Shaping a nanobody against a bacterial nucleotidyltransferase

Our starting design is a nanobody of 121 residues, modelled with all three CDR loops against helices and adjoining loops of a bacterial nucleotidyltransferase. The structures and binding effects, however plausible, are computed predictions and not measurements.

The target sequence: MENRLKYKIHQYADAVQNFEESLSIDFNKYPEVVIDSLKSGRVQKFKFCVELLWKTIKIYLWEINGIDSKSPKIVVKDFFNLDNCSVQEYEKLIEMLNDRNKLSHIYSKEQFEEIYNRVVQTLPVFLKVKKVLL

The starting nanobody: QVQLVESGGGLVQAGGSLRLSCAASGFTFSKYAMRWYRQAPGKEREWVAAISSPRNRTYYADSVKGRFTISRDNAKNTVYLQMNSLKPEDTAVYYCNVYLNPPGIGILDYWGQGTQVTVSA

Folding the sequences together gives this model.
Amino acid sequence: MENRLKYKIHQYADAVQNFEESLSIDFNKYPEVVIDSLKSGRVQKFKFCVELLWKTIKIYLWEINGIDSKSPKIVVKDFFNLDNCSVQEYEKLIEMLNDRNKLSHIYSKEQFEEIYNRVVQTLPVFLKVKKVLL
Amino acid sequence: QVQLVESGGGLVQAGGSLRLSCAASGFTFSKYAMRWYRQAPGKEREWVAAISSPRNRTYYADSVKGRFTISRDNAKNTVYLQMNSLKPEDTAVYYCNVYLNPPGIGILDYWGQGTQVTVSA
């Protein structure tokens, strides 16, 4: 139990660091076809972070509070109700879960860019959750 | 500092009842789940029951369901284990437990010294 949670926290922290590093790349140095690949890479890292975020919080809530939250949105809601984040951070986390789900069904560049523009603004919430877990 | 002190153990005949208490200090009791474990001689420590915080949801090992009840009193910083219909196989040292997340250290488990429960045939 304790070892499982510590392992998940490290997996989450590593994923957040990889996502953060991808956001530091200066797109102005690259042709458009390379930029398209870099954007896809950021989105893939975002998806990975979201999956690890709610799975890690689920284990955390069970270990710390004894709460068995059954689904990703319930996990995030219980995390907020236990005063681990602000209402603004909670609303952002819900939006991030919705965006992760939408990414599985994107068929147009326009849909991708709409979600992408939100994805690049998510790092502060990932870091806040990391700080709570550590 | 974090302290957990179990009490209420003793010798009892099969079919009897005991109520264990665990007094907690050194942390904000009402924010954390509390758990009971037990360890019989020559066996590994096994989980018995848990009570969440908030909402006081309760969880039990299959071997004790319907016989044991976990409860808590946040005003007294105390968790209880009511043990009914006791069997000789319930003989063990009973421990209470909490997991905390101290700043700068990470998640740690804390345990009491335990209280002996002996159930005679």

Numbering is sequential along each chain, with no antibody scheme. The binder's CDR1 and CDR2 meet the target stretch from Trp62 to Gly66, where a helix gives way to a loop, and hydrogen bond to its backbone. CDR3 reaches target Glu2, Leu5, Tyr60, Ile64 and Val132. Each round builds on the current lead, the best design so far.

We begin with valine in place of binder Ala33 and phenylalanine in place of Asn101. Ala33 shares a backbone hydrogen bond with target Ile64 and touches Asn65; Asn101 rests on target Tyr60 and bonds to the backbone of Val132. What is the expected outcome? Probably much diminished binding. No reliable pose emerges, so we cannot tell which substitution is responsible.

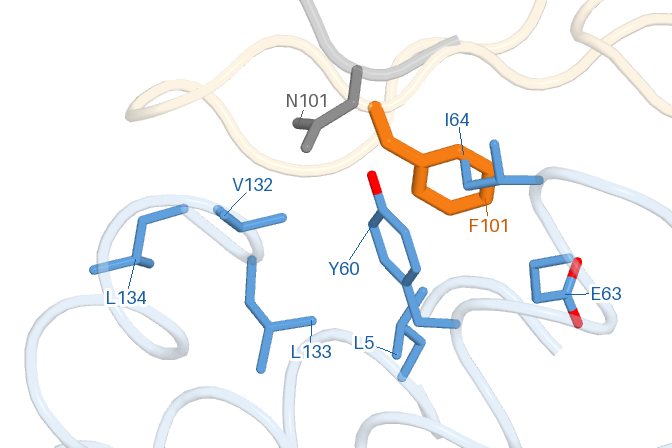
Phenylalanine (orange) in place of binder Asn101 (gray), laid onto the earlier pose near target Tyr60 and Val132 (blue). Only one of the repeated predictions is pictured each time, with dashes for its possible hydrogen bonds; the text counts only contacts that most of the models share.

Next come glycine in place of the same Ala33 and glutamate in place of binder Ile107, which lies against target Leu5, Tyr60 and Ile64. Does this version improve on the current lead? No, predicted binding declines sharply. Its placement is uncertain, though a charge among those hydrophobic side chains is a plausible cost, as is glycine's flexibility.

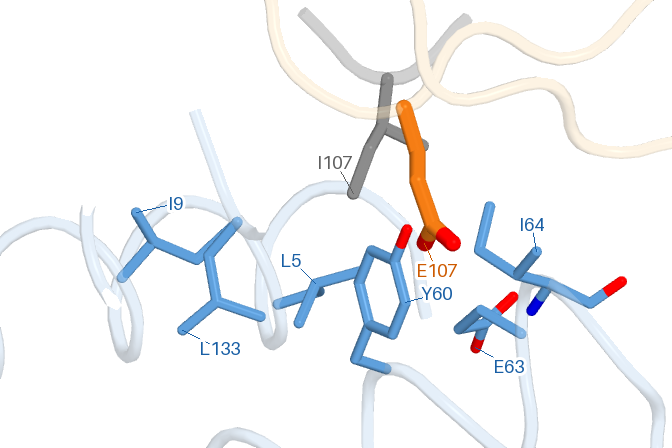
Glutamate in place of binder Ile107, laid onto the earlier pose near target Leu5, Tyr60 and Ile64.

Now take asparagine in place of binder Ala33, beside target Asn65, and valine in place of binder Pro54, which touches target Leu82. Does this weaken or strengthen the association? It weakens it, in the prediction. There is no dependable structure to explain why, although losing proline may loosen CDR2.

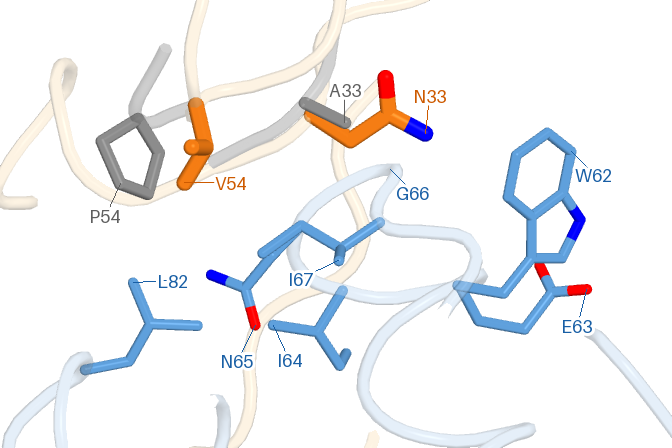
Asparagine and valine in place of binder Ala33 and Pro54, with target Ile64, Asn65 and Leu82.

Suppose valine in place of Pro54 comes instead with tyrosine in place of binder Ser52, which sits against target Gly66. Is that harmful or helpful to the complex? Very harmful, as computed. A ring may not fit so near the target's backbone, but without a settled pose that remains a guess.

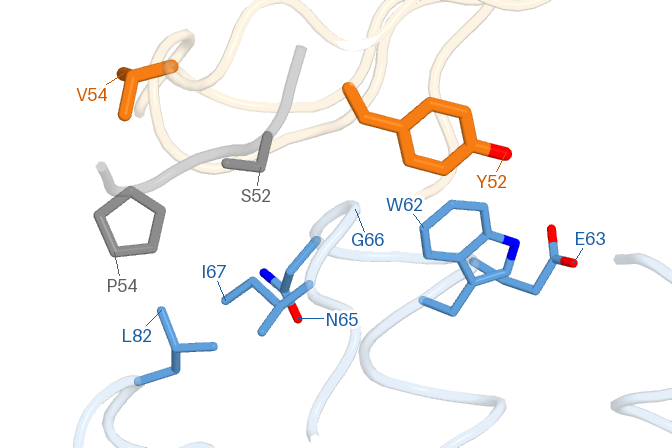
Tyrosine and valine in place of binder Ser52 and Pro54, with target Gly66, Ile67 and Leu82.

Consider phenylalanine in place of binder Ala33, the neighbour of target Ile64 and Asn65. What is your best estimate: is binding strengthened, weakened or preserved? Greatly strengthened, by the computed estimate, and this becomes the current lead.

Phe33 keeps the backbone bond to target Ile64 and packs against Trp62, Asn65 and Gly66. Binder Arg35 gains a salt bridge with target Glu63 while losing its bond to the backbone of Trp62, and binder Pro54 now meets target Ile67. The ring probably covers surface that alanine's methyl group cannot reach.

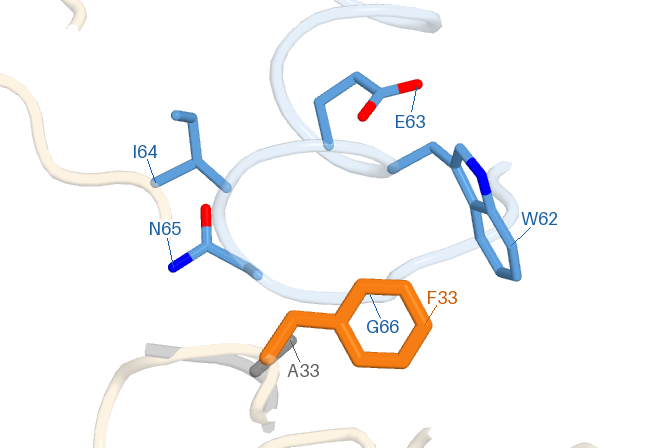
Phenylalanine in place of binder Ala33, with target Trp62, Asn65 and Gly66.

With Phe33 carried forward, we try tryptophan in place of binder Tyr59, which leans on target Trp62, and valine in place of binder Ile107, now touching target Leu5 and Tyr60. Keep or toss? Toss; predicted binding is far worse. Yet Trp59 still meets target Trp62, and Val107 touches target Leu5, Tyr60 and Ile64. The contacts do not explain this loss.

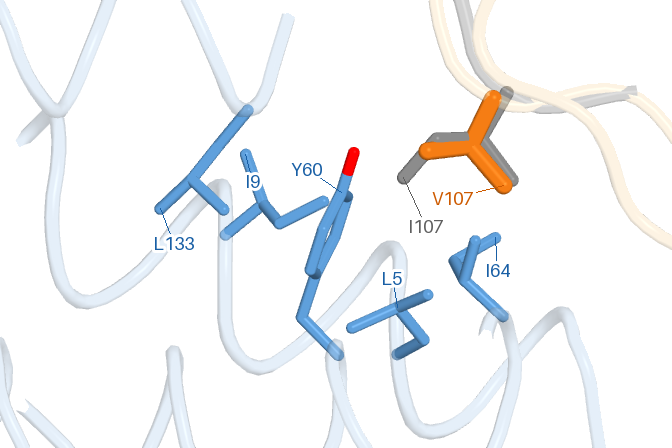
Valine in place of binder Ile107, with target Leu5, Tyr60 and Ile64.

Binder Tyr99 rests against target Glu2. What should we expect from arginine in its place? Probably much weaker binding. No trustworthy pose results. Arginine might seem a natural partner for glutamate, but a nearby opposite charge is apparently not enough, perhaps because a partly buried arginine is costly to strip of water.

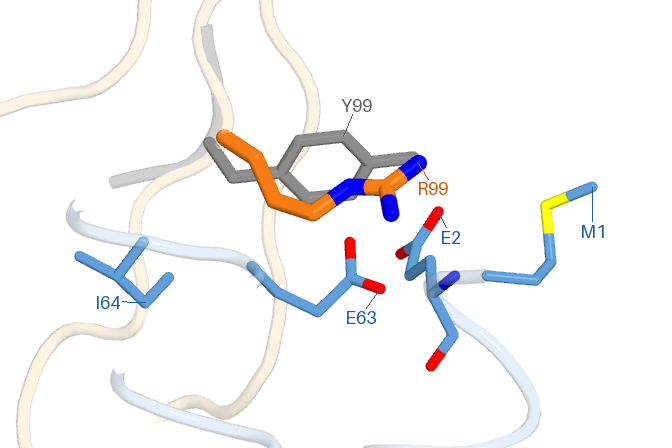
Arginine in place of binder Tyr99, laid onto the earlier pose near target Glu2 and Glu63.

This round puts proline in place of that same Tyr99 and glutamine in place of binder Phe33, which covers target Trp62, Asn65 and Gly66. Is binding better than in the current lead? No, it is predicted to fall steeply.

Gln33 adds hydrogen bonds to the backbone of target Trp62 and Glu63 but no longer packs against Trp62, and Pro99 only grazes target Glu63 and Ile64. Binder Arg35 loses its salt bridge, while binder Arg55 gains one with target Asp78. The new polar contacts seem not to repay the lost packing, though proline may also strain the backbone.

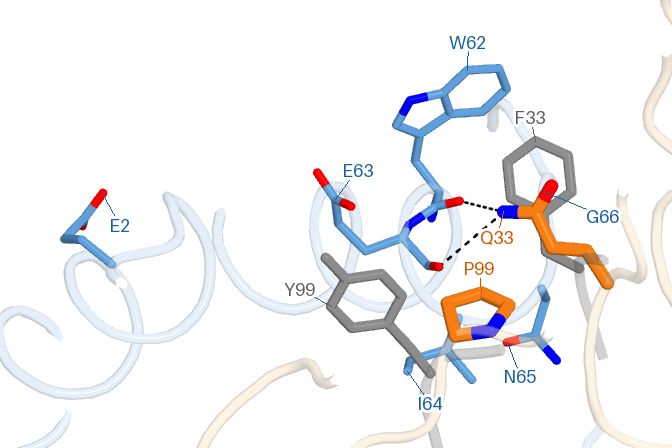
Glutamine and proline in place of binder Phe33 and Tyr99, with target Glu2, Trp62, Glu63 and Ile64.

Now take leucine in place of binder Tyr99 and threonine in place of Asp109. The tyrosine touches target Glu2, and the aspartate holds a like charge close to it. Does the pair weaken or strengthen the association? It strengthens it, as modelled, and both substitutions enter the current lead.

Leu99 lies against target Glu2, Glu63 and Ile64, and Thr109 hydrogen bonds to that Glu2 through backbone and side chain. Binder Tyr37 reaches target Met1, and binder Ile107 gains packing and a backbone bond with target Lys6. Relief of charge repulsion and a better hydrophobic fit are both plausible, and we cannot divide the credit.

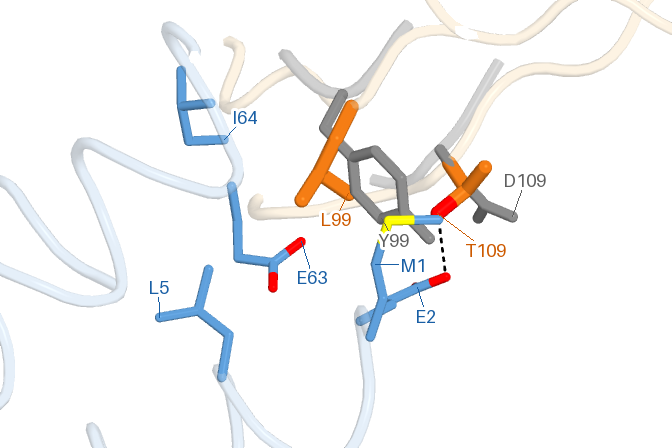
Leucine and threonine in place of binder Tyr99 and Asp109, with target Glu2, Glu63 and Ile64.

Binder Phe33 and Tyr59 both touch target Trp62. Is serine in place of Phe33, with phenylalanine in place of Tyr59, harmful or helpful? Severely harmful, by prediction. The pose is unresolved, but serine presumably gives up the surface the ring covers, and losing tyrosine's hydroxyl may also matter.

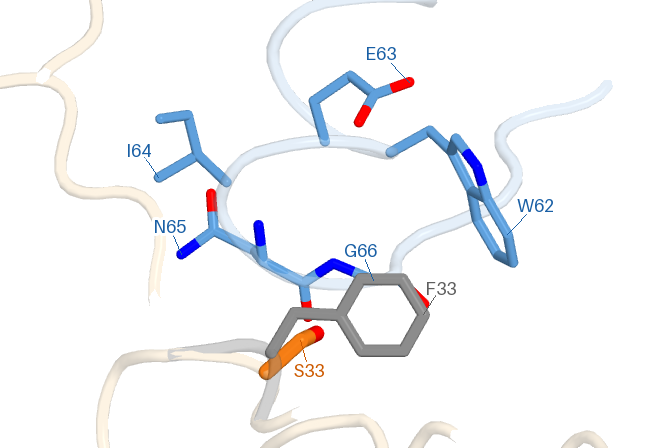
Serine in place of binder Phe33, laid onto the earlier pose near target Trp62, Asn65 and Gly66.

Binder Asn101 now rests on target Tyr60 and hydrogen bonds both to it and to the backbone of Val132. Would you estimate that histidine in its place strengthens, weakens or preserves binding? It weakens it, by the computed estimate. His101 keeps the contacts with target Tyr60, touches Leu133 and shifts its backbone partners to Leu133 and Leu134, while binder Ile107 leaves target Tyr60. The larger ring may disturb its neighbour's fit.

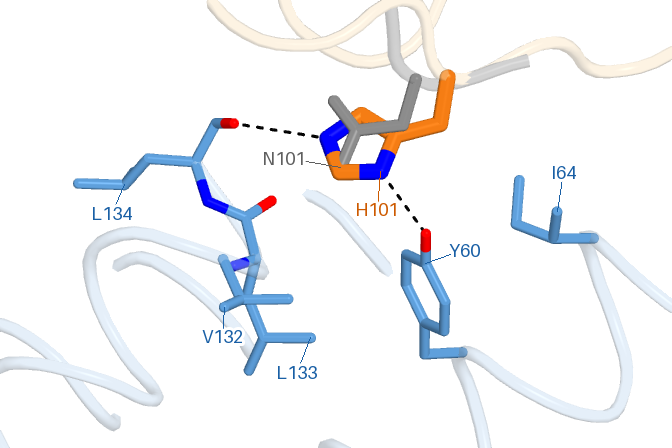
Histidine in place of binder Asn101, with target Tyr60, Val132, Leu133 and Leu134.

Asparagine in place of binder Ser52, against target Gly66: keep or toss? Either; predicted binding is about the same, so the current lead retains serine. Asn52 still touches target Gly66 and bonds to its backbone, but binder Ser53 loses its backbone bond with target Asn65. Gain and loss may cancel.

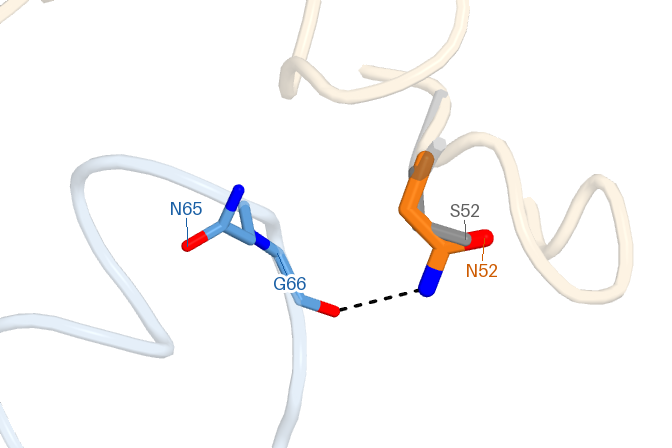
Asparagine in place of binder Ser52, with target Asn65 and Gly66.

Next are tyrosine in place of binder Ser53, whose backbone pairs with target Asn65, and glutamate in place of binder Asn101, the partner of target Tyr60 and Val132. What outcome do you expect? Probably greatly diminished binding. No convincing pose is found. Charged glutamate cannot donate a hydrogen bond to a backbone carbonyl as asparagine can, but tyrosine's bulk could equally be responsible.

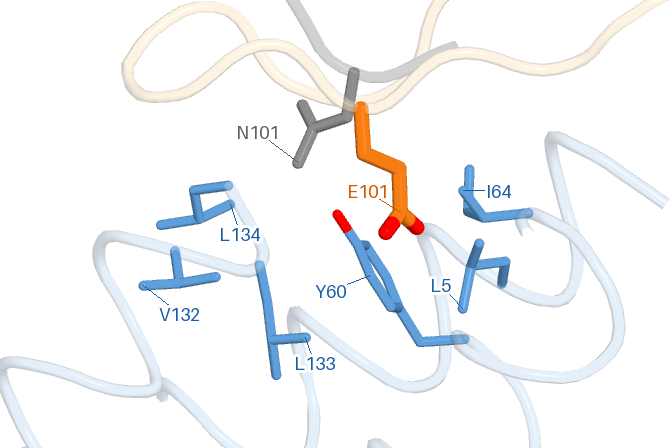
Glutamate in place of binder Asn101, laid onto the earlier pose near target Tyr60 and Val132.

Binder Tyr32 lies on target Ile64. Does phenylalanine in its place improve on the current lead? No, predicted binding is on a par, and tyrosine stays. The ring still meets target Ile64, although binder Tyr37 loses touch with target Met1. The hydroxyl appears to contribute little.

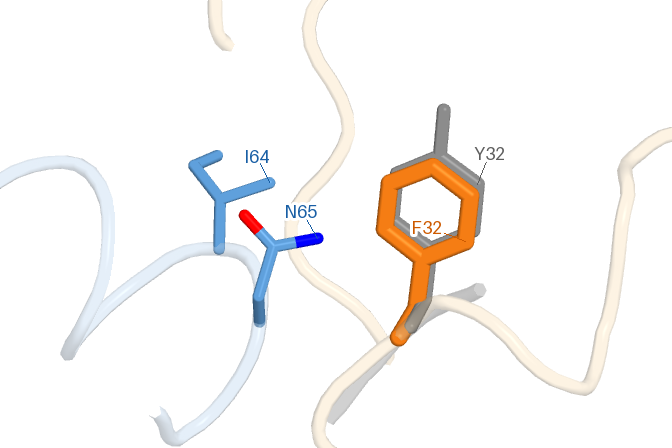
Phenylalanine in place of binder Tyr32, with target Ile64 and Asn65.

Now consider isoleucine in place of binder Arg57, which has no lasting target contact, and lysine in place of binder Leu108, which only brushes target Glu2. Does this weaken or strengthen the association? It strengthens it, in the prediction, and both are carried forward. Ile57 still has no steady partner, Lys108 only skims target Glu2, and binder Tyr37 loses target Met1, so the contacts leave the gain unexplained. Longer-range attraction between lysine and the glutamate is one possibility.

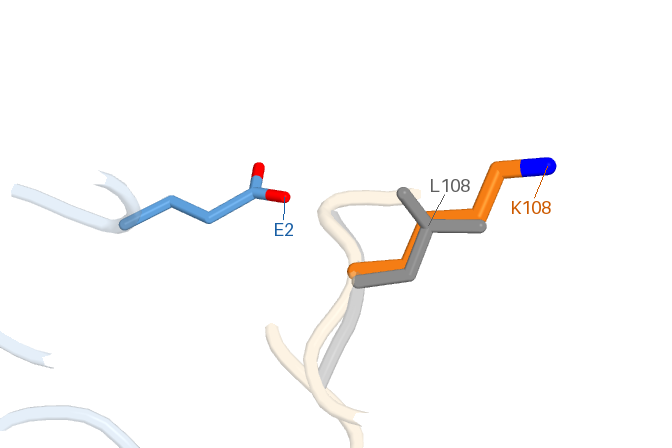
Lysine in place of binder Leu108, with target Glu2.

That design is the best overall. It carries Phe33, Ile57, Leu99, Lys108 and Thr109, has a confidently modelled interface, and is predicted to bind far better than the start.

Its sequence: QVQLVESGGGLVQAGGSLRLSCAASGFTFSKYFMRWYRQAPGKEREWVAAISSPRNITYYADSVKGRFTISRDNAKNTVYLQMNSLKPEDTAVYYCNVLLNPPGIGIKTYWGQGTQVTVSA

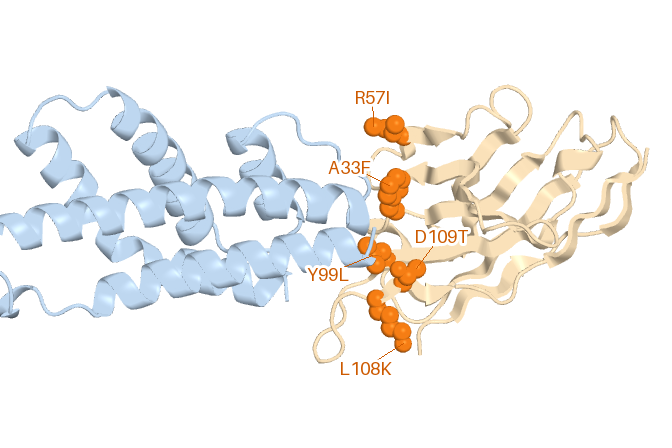
The whole final complex, with the target pale blue, the binder pale orange and side chains that differ from the start as orange spheres.

So what does this target want? Most clearly, the predictions favor phenylalanine at binder position 33, spread over target Trp62, Asn65 and Gly66. Around it they favor backbone hydrogen bonds from binder positions 31, 33 and 53, with either tyrosine or phenylalanine at 32 and serine or asparagine at 52. The best design also keeps Arg35 paired with target Glu63, Pro54 on target Ile67 and Tyr59 on target Trp62.

In CDR3, the predictions favor leucine at 99 together with neutral, hydrogen-bonding threonine at 109 beside target Glu2, asparagine's compact amide at 101, and isoleucine at 107 against target Leu5, Lys6 and Tyr60. Binder Ile57 and Lys108 are favored as a pair despite scant contact. The predictions argue against arginine at binder position 99 and histidine at 101. Less certainly, since these come only in pairs, they disfavor small or polar residues at 33, tyrosine at 52 or 53, valine at 54, proline at 99, and negative charge at 101, 107 or 109.